# Editing a minibinder against a Nif11 domain-containing protein

Our target is a Nif11 domain-containing protein from unclassified Neochlamydia.

Target sequence: MLNEEEVNNVFNRLKEHPSLLESIRDLLDITEGVKGIEVADDAEFALIPEVRGLGKKCLEDWAKHQVNEQEAKTREMKLRQHSKKN

Starting binder: HEEEIEEEILNVIAQAAANVARFIDEVKMKVTEFIRKLREAKEEGEGEEVIEEIKEEFKDALLEIVLELLNAFDEAKERIEELLEELEELEQ

Predicted structure:
């Protein structure tokens, strides 16, 4: 179980992955909204689309982050030819 | 020798994709467990306190799963940086 400081650190690190951060927030917002819902089906309908799209968002964010970091680090070098896989 | 380094970079990228796939499976499992526990709580007539416990359990599990992914991403980043430096040395 993460303490408050560790939770803040996770969210700070998530800022580098904006689509993933959005998805995590959406998942938490949906589950926090479960209070007077008598039917778990409503929560399931809201959660499934978020989980279904999550993999693509993770991979796209990570690939963009890696390309941007490599470009910033090795400007004008031909490293893009060696590291591109996505 | 350059081909070996390039193959290792591709392997690191493939492992990152595998870590994302595992992350998705783990989130899916926790979502499924969350829904199951809500249904059981409703059927047993449990009150708001139990529902809030189920919500907190999901939040804790999700954030731990996210932390594991972030750590895997950092490890992949570090390894790719090392390998790119090795390529740079060979190309000099």
């Amino acid at each position: 179980m993460l303490n408050e400081e560790e939770v803040n650190n996770v969210f700070n690190r998530l800022k580098e992955h904006p689509s993933l951060l959005e998805s995590i927030r959406d998942l938490l917002d949906i589950t926090e909204g479960v209070k007077g819902i008598e039917v778990a089906d409503d929560a399931e309908f809201a959660l499934i689309p978020e989980v279904r799209g999550l993999g693509k968002k993770c991979l796209e964010d990570w690939a963009k982050h890696q390309v941007n970091e490599q470009e910033a680090k090795t400007r004008e070098m031909k490293l893009r030819q060696h590291s591109k896989k996505n | 020798h350059e081909e070996e380094i390039e193959e290792e970079i591709l392997n690191v990228i493939a492992q990152a994709a595998a870590n994302v796939a595992r992350f998705i499976d783990e989130v899916k499992m926790k979502v499924t467990e969350f829904i199951r526990k809500l249904r059981e709580a409703k059927e047993e007539g449990e009150g708001e306190e139990v529902i809030e416990e189920i919500k907190e359990e999901f939040k804790d599990a999700l954030l731990e799963i996210v932390l594991e992914l972030l750590n895997a991403f950092d490890e992949a980043k570090e390894r790719i940086e090392e390998l790119l430096e090795e390529l740079e040395e060979l190309e000099q």

Every structure and outcome here is computed, and none is confirmed by experiment.

## The ends of the interface and the patch at target Thr31

We begin with K28L/K42G/K77S. In the starting binder, Lys28 grazes target Val51, Lys42 rests on target Ile37, and Lys77 forms a salt bridge with target Glu69. Predicted binding moves upward. Leu28 now packs against Val51, Gly42 nearly lets go of Ile37, and Ser77 hydrogen-bonds to target Trp62 and Gln66. Either the packing or the hydrogen bonds could help. This becomes the parent, the best design so far, on which we build until something beats it.

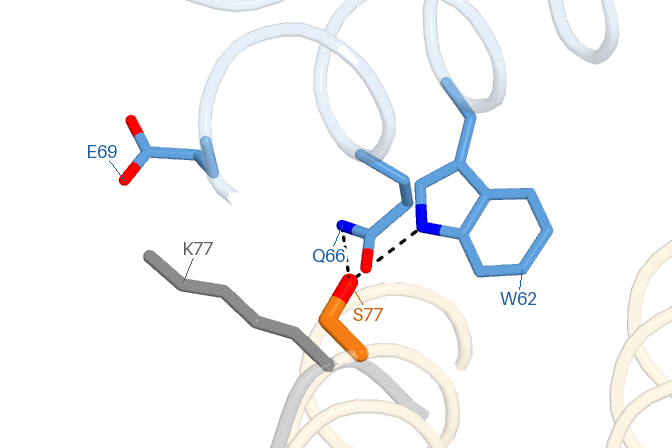
K77S near target Trp62, Gln66 and Glu69, with the old side chain gray, the new one orange and target residues blue. Each close-up shows one of several predicted models, with close polar atoms joined by dashes; some don't hold up in repeat predictions, and the text doesn't count them.

Next comes I24A/L84F. Ile24 touches target Leu54 and Gly55, and Leu84 touches target Gln70. These edits are predicted to leave binding as it is, so the parent stays. Ala24 makes only faint contact, while Phe84 adds target Lys73; perhaps loss and gain cancel.

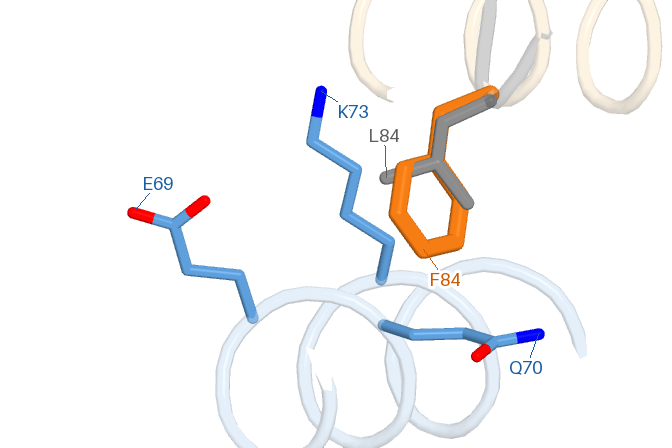
L84F near target Glu69, Gln70 and Lys73, with the old binder laid onto the new pose.

Now take F34N/E64A. Phe34 lies against target Thr31, Val34 and Leu47, while Glu64 hydrogen-bonds to the backbone of target Met1 and touches Leu2 beside it. Modelled in complex, this variant seems a far weaker binder. Both new side chains hardly reach the target. A small polar asparagine probably suits that largely hydrophobic patch poorly, though the lost hydrogen bond may matter too.

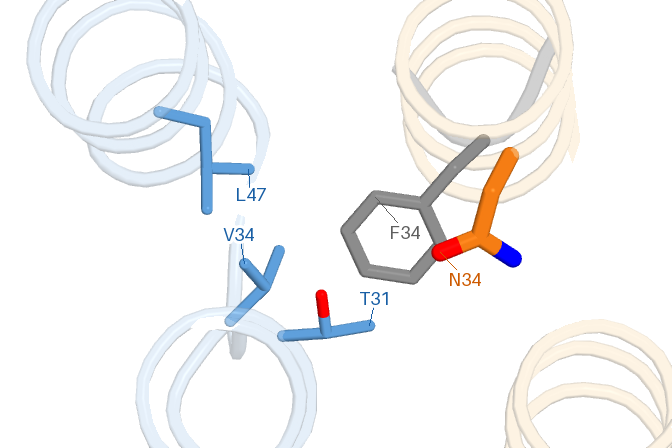
F34N beside target Thr31, Val34 and Leu47.

With I24V/I51F we revisit Ile24, on target Leu54 and Gly55, and change Ile51, on target Gly36 and Ile37. The prediction is no change from the parent. Val24 keeps Leu54 and Phe51 keeps Gly36, which apparently suffices.

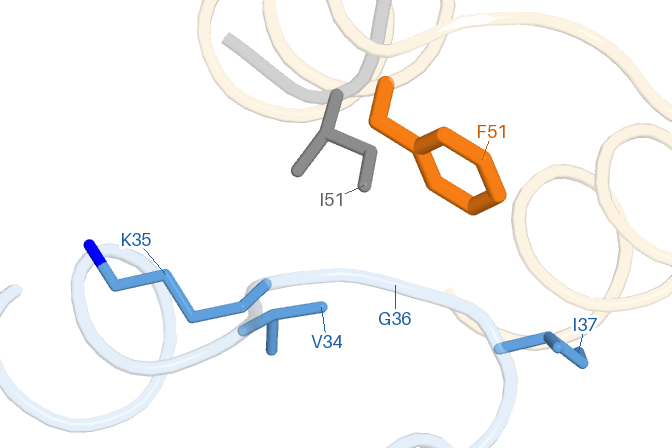
I51F beside the target loop from Val34 to Ile37.

## Around target Val10, Glu32 and Trp62

In L67F/E81Q, the old Leu67 sits on target Val10 and Glu81 pairs with target Lys73. Following these edits, we expect the target to be bound about as well as by the parent. Phe67 adds target Leu2, and Gln81 gives up the salt bridge. The effects may be small or may offset each other.

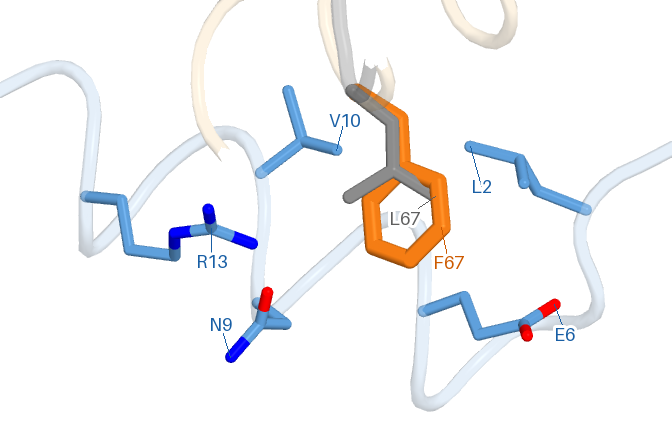
L67F near target Leu2, Val10 and Arg13.

Consider K55Q/L69A/L70F. Lys55 lies along target Thr31, Glu32 and Val34, bonding to the backbone there. Leu69 skims target Leu20 and Cys58, and Leu70 meets target Arg13, Leu14 and His17. Predicted affinity is lower than the parent's. Gln55 still bonds to backbone, Ala69 has no lasting contact, and Phe70 adds Leu20, while binder Asn71 loses its hydrogen bond to Arg13. The ring may disturb its neighbours, but this design alone cannot assign blame.

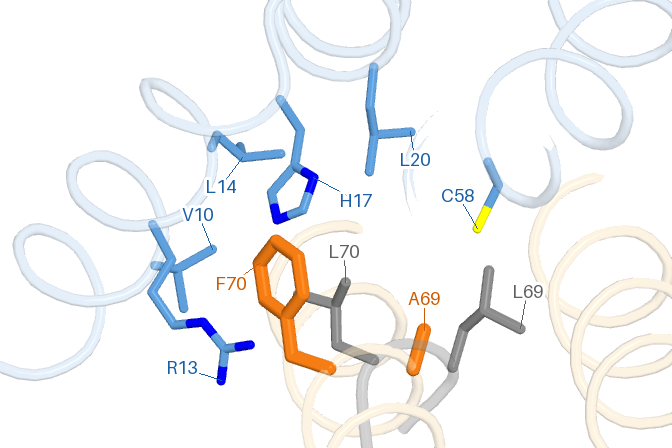
L70F and L69A near target Arg13, Leu14, His17, Leu20 and Cys58.

L67K/L84I replaces the leucines on target Val10 and Gln70. Predicted binding moves in neither direction. Both new residues keep those partners, lysine presumably using the hydrocarbon stretch of its side chain.

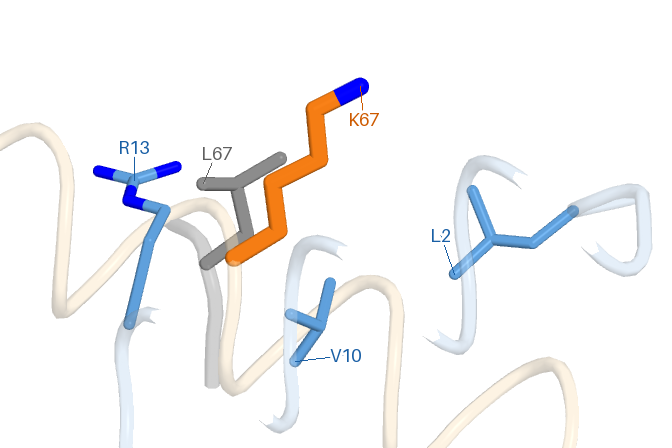
L67K near target Leu2, Val10 and Arg13.

What about R39F/K55Q? Arg39 forms salt bridges with target Asp41 and Glu44, and Lys55 bonds to the backbone of target Glu32 and Val34. The edits leave computed binding about where it was. Phe39 settles on target Ala40, and Gln55 bonds to the backbone of target Thr31 and Val34. The salt bridges look replaceable, and glutamine, a hydrogen-bond donor like lysine, seems an adequate substitute.

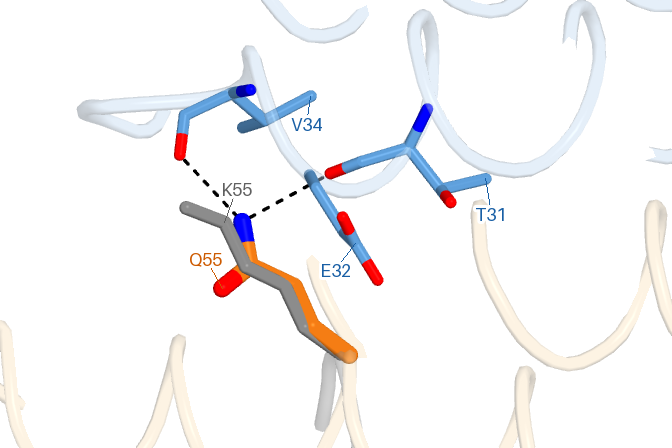
K55Q beside target Thr31, Glu32 and Val34.

In G42L/F73G, Gly42 starts out just brushing target Ile37, and Phe73 lies against target His17, Cys58 and Trp62. The modelled variant appears to be a weaker binder. Leu42 packs against target Gly36 and Ile37, but Gly73 offers only a backbone hydrogen bond to Trp62. Removing the ring probably leaves a gap, and glycine also tends to loosen helices.

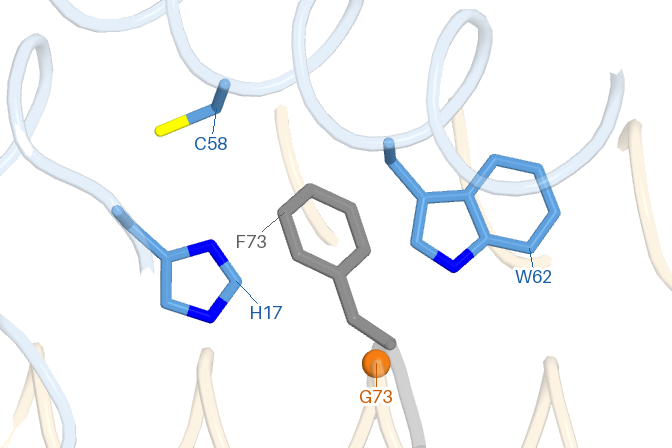
F73G beside target His17, Cys58 and Trp62.

A16L/E81D changes the alanine on target Trp62 and the glutamate paired with target Lys73. Against the target, it is predicted to be level with the parent. Leu16 stays on Trp62, and Asp81 keeps the salt bridge while adding a hydrogen bond to target Gln66, to no evident benefit.

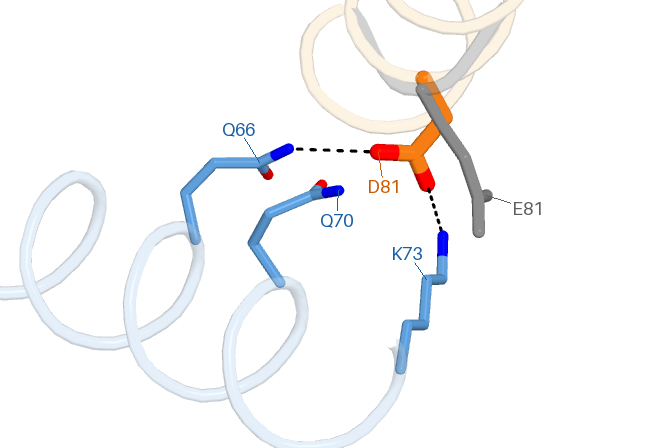
E81D near target Gln66, Gln70 and Lys73.

## Target Val51 and the Ile37 loop

We turn to I24V/V27L. Ile24 contacts target Leu54 and Gly55, and Val27 contacts target Val51. After these edits, the target is expected to be bound better than by the parent. Leu27 remains on Val51, Val24 only brushes the surface, and binder Lys59 gains a salt bridge with target Glu32. The local contacts don't explain the gain, though the helices may settle differently. Both edits go into the new parent.

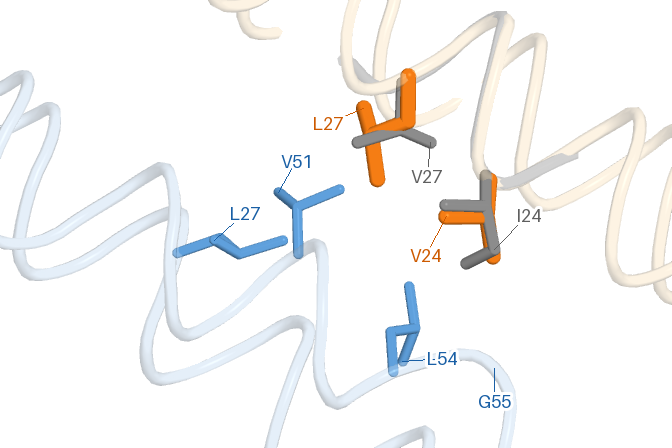
I24V and V27L near target Leu27, Val51, Leu54 and Gly55.

Next is I51Y/L70F. Ile51 touches target Ile37, and Leu70 nestles among target Val10, Arg13, Leu14 and His17. The prediction is a step back from the parent. Tyr51 hydrogen-bonds to the backbone of Ile37, while Phe70 loses Val10 and His17. Phenylalanine at position 70 again accompanies a decline, suggesting that leucine's shape fits better.

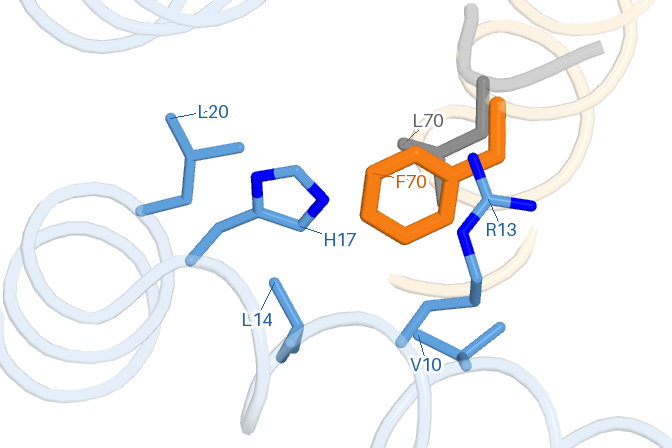
L70F among target Val10, Arg13, Leu14, His17 and Leu20.

I51Y/F73M repeats the edit beside target Ile37 and replaces the ring on target His17, Cys58 and Trp62. Computed affinity is similar to the parent's. Tyr51 makes the same backbone bond, and Met73 keeps Cys58 and Trp62. Tyr51 thus seems tolerated, which points to L70F as the previous design's problem.

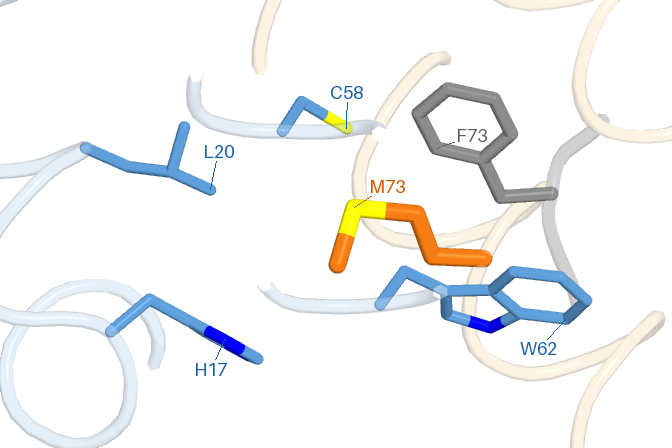
F73M near target His17, Leu20, Cys58 and Trp62.

## The surface around target Leu14 and Ile24

For L62W/N71R, we start with Leu62 on target Leu27 and Leu28, and Asn71 hydrogen-bonded to target Arg13. Predicted binding heads sharply downward. Trp62 trades target Leu27 for target Ile24, and Arg71 loses the hydrogen bond. The tryptophan may be too bulky, and arginine may be repelled by Arg13; we cannot separate the two.

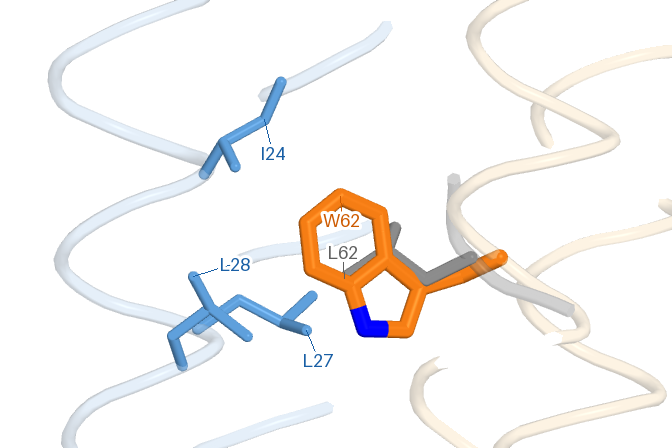
L62W against target Ile24, Leu27 and Leu28.

Now A16V/V66W/L70W. Ala16 touches target Trp62, Val66 touches target Leu14 and Ile24, and Leu70 sits among target Val10, Arg13, Leu14 and His17. These edits greatly weaken modelled binding. Val16 keeps its partner, Trp66 spreads to target Val10 and Cys58, and Trp70 leaves Val10 and Leu14 for target Leu20. Two tryptophans a helical turn apart probably overcrowd this surface.

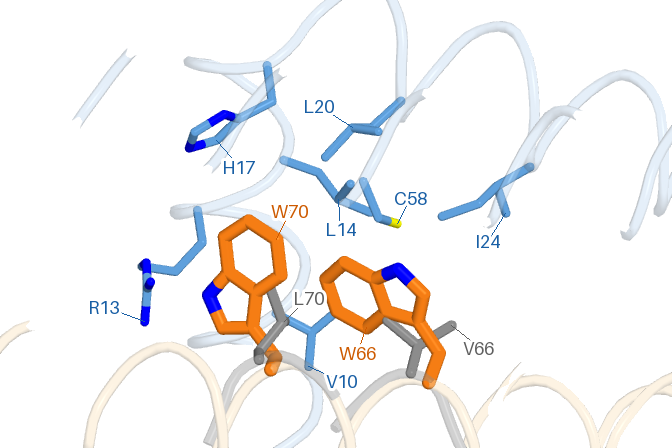
L70W and V66W near target Val10, Leu14, Leu20, Ile24 and Cys58.

## From target Trp62 to Leu47

In F73M/S77G, the old Phe73 contacts target His17, Cys58 and Trp62, and Ser77 hydrogen-bonds to target Trp62 and Gln66. In the modelled complex, the variant seems no different as a binder. Met73 again holds Cys58 and Trp62, while Gly77 drops the serine's hydrogen bonds, so those appear dispensable here.

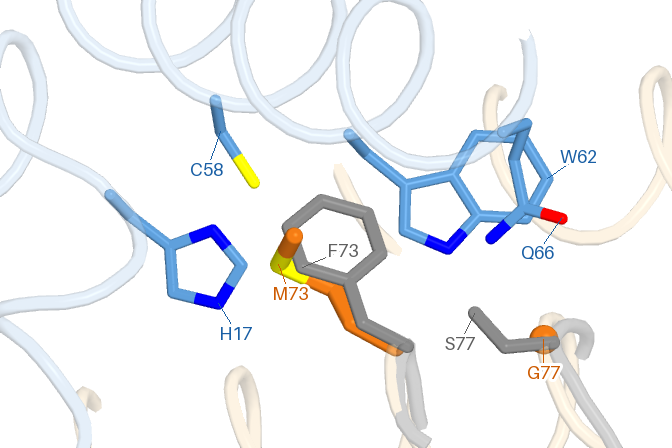
F73M and S77G near target His17, Cys58, Trp62 and Gln66.

A16L/F73M combines edits we have seen apart. Ala16 and Phe73 both touch target Trp62, and Phe73 also meets target His17 and Cys58. This is a predicted improvement on the parent. Leu16 reaches target Leu59 as well as Trp62, and Met73 retains the ring's partners, including His17. Neither edit brought a gain in other company, so they may cooperate around Trp62. We carry both forward.

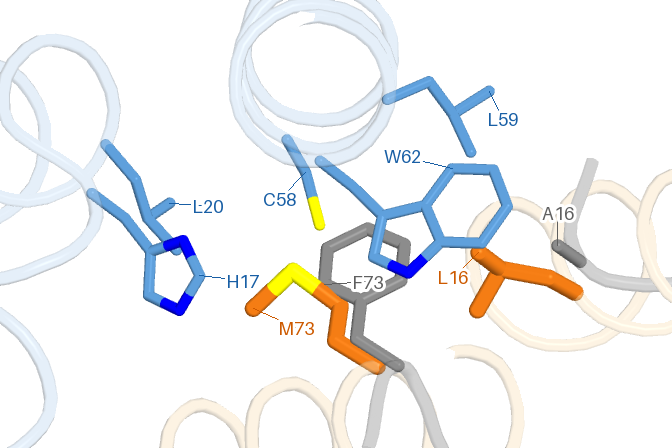
F73M and A16L around target His17, Cys58, Leu59 and Trp62.

F58Y/M73W changes Phe58, on target Thr31, and Met73, on target His17, Cys58 and Trp62. We now expect the target to be bound less well than by the parent. Tyr58 keeps Thr31, and Trp73 keeps its partners and adds target Asp61. The contacts don't explain the decline; crowding or a poorly accommodated hydroxyl is possible.

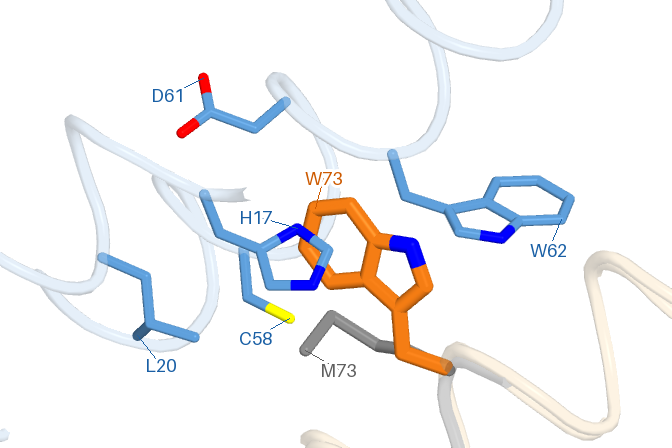
M73W near target His17, Cys58, Asp61 and Trp62.

Take V31W/K55D. Val31 rests on target Leu47, and Lys55 bonds to the backbone of target Glu32 and Val34. Predicted affinity is far below the parent's. Trp31 extends to target Leu27, Ile30, Thr31 and Glu44, while binder Phe34 loses Leu47. Asp55 gains a salt bridge with target Lys35, but forfeits the backbone bonds and sits near the like-charged Glu32. Both bulk and charge could contribute.

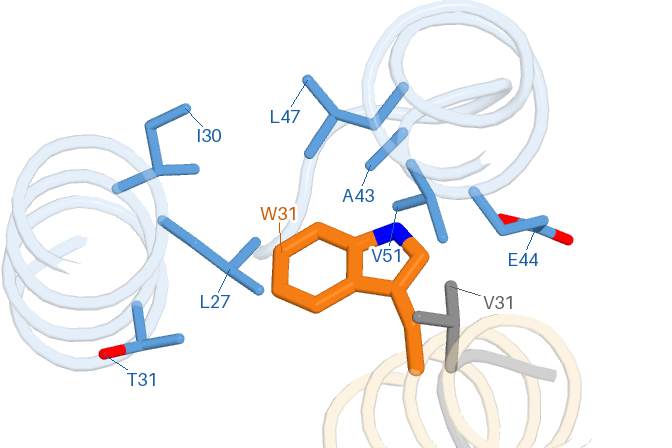
V31W among target Leu27, Ile30, Thr31, Glu44 and Leu47.

## The whole interface

The best design overall carries A16L/I24V/V27L/K28L/K42G/F73M/K77S. It is predicted to bind far better than the start, and its interface is modelled with confidence.

Final binder: HEEEIEEEILNVIAQLAANVARFVDELLMKVTEFIRKLREAGEEGEGEEVIEEIKEEFKDALLEIVLELLNAMDEASERIEELLEELEELEQ

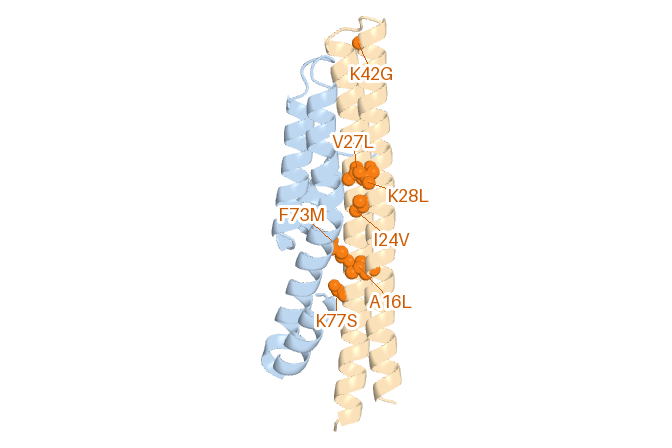
The final complex, with the target pale blue, the binder pale orange and side chains that differ from the start as orange spheres.

So what does this target want? The predictions favor two helices presenting a long hydrophobic face. Binder Leu16 and Met73 together suit the region around target Trp62, while binder Val24, Leu27 and Leu28 gather on target Val51. Binder Val31 and Phe34 cover target Leu47, and the aliphatic Leu62, Val66 and Leu70 follow the target's surface from Leu28 to Val10.

Among polar contacts, the predictions favor lysine or glutamine at binder position 55, donating hydrogen bonds to the target's backbone, and possibly keeping Asn71 beside target Arg13. Binder positions 39, 51, 67, 81 and 84 appear more forgiving.

Because the edits come in groups, the warnings are inferences. The predictions lean against tryptophan at binder positions 31, 62, 66 and 73, aromatic rings at 70, aspartate at 55, asparagine at 34 and glycine at 73. They favor keeping the hydrophobic face filled, mostly with medium-sized side chains, even where a larger one would touch more of the target.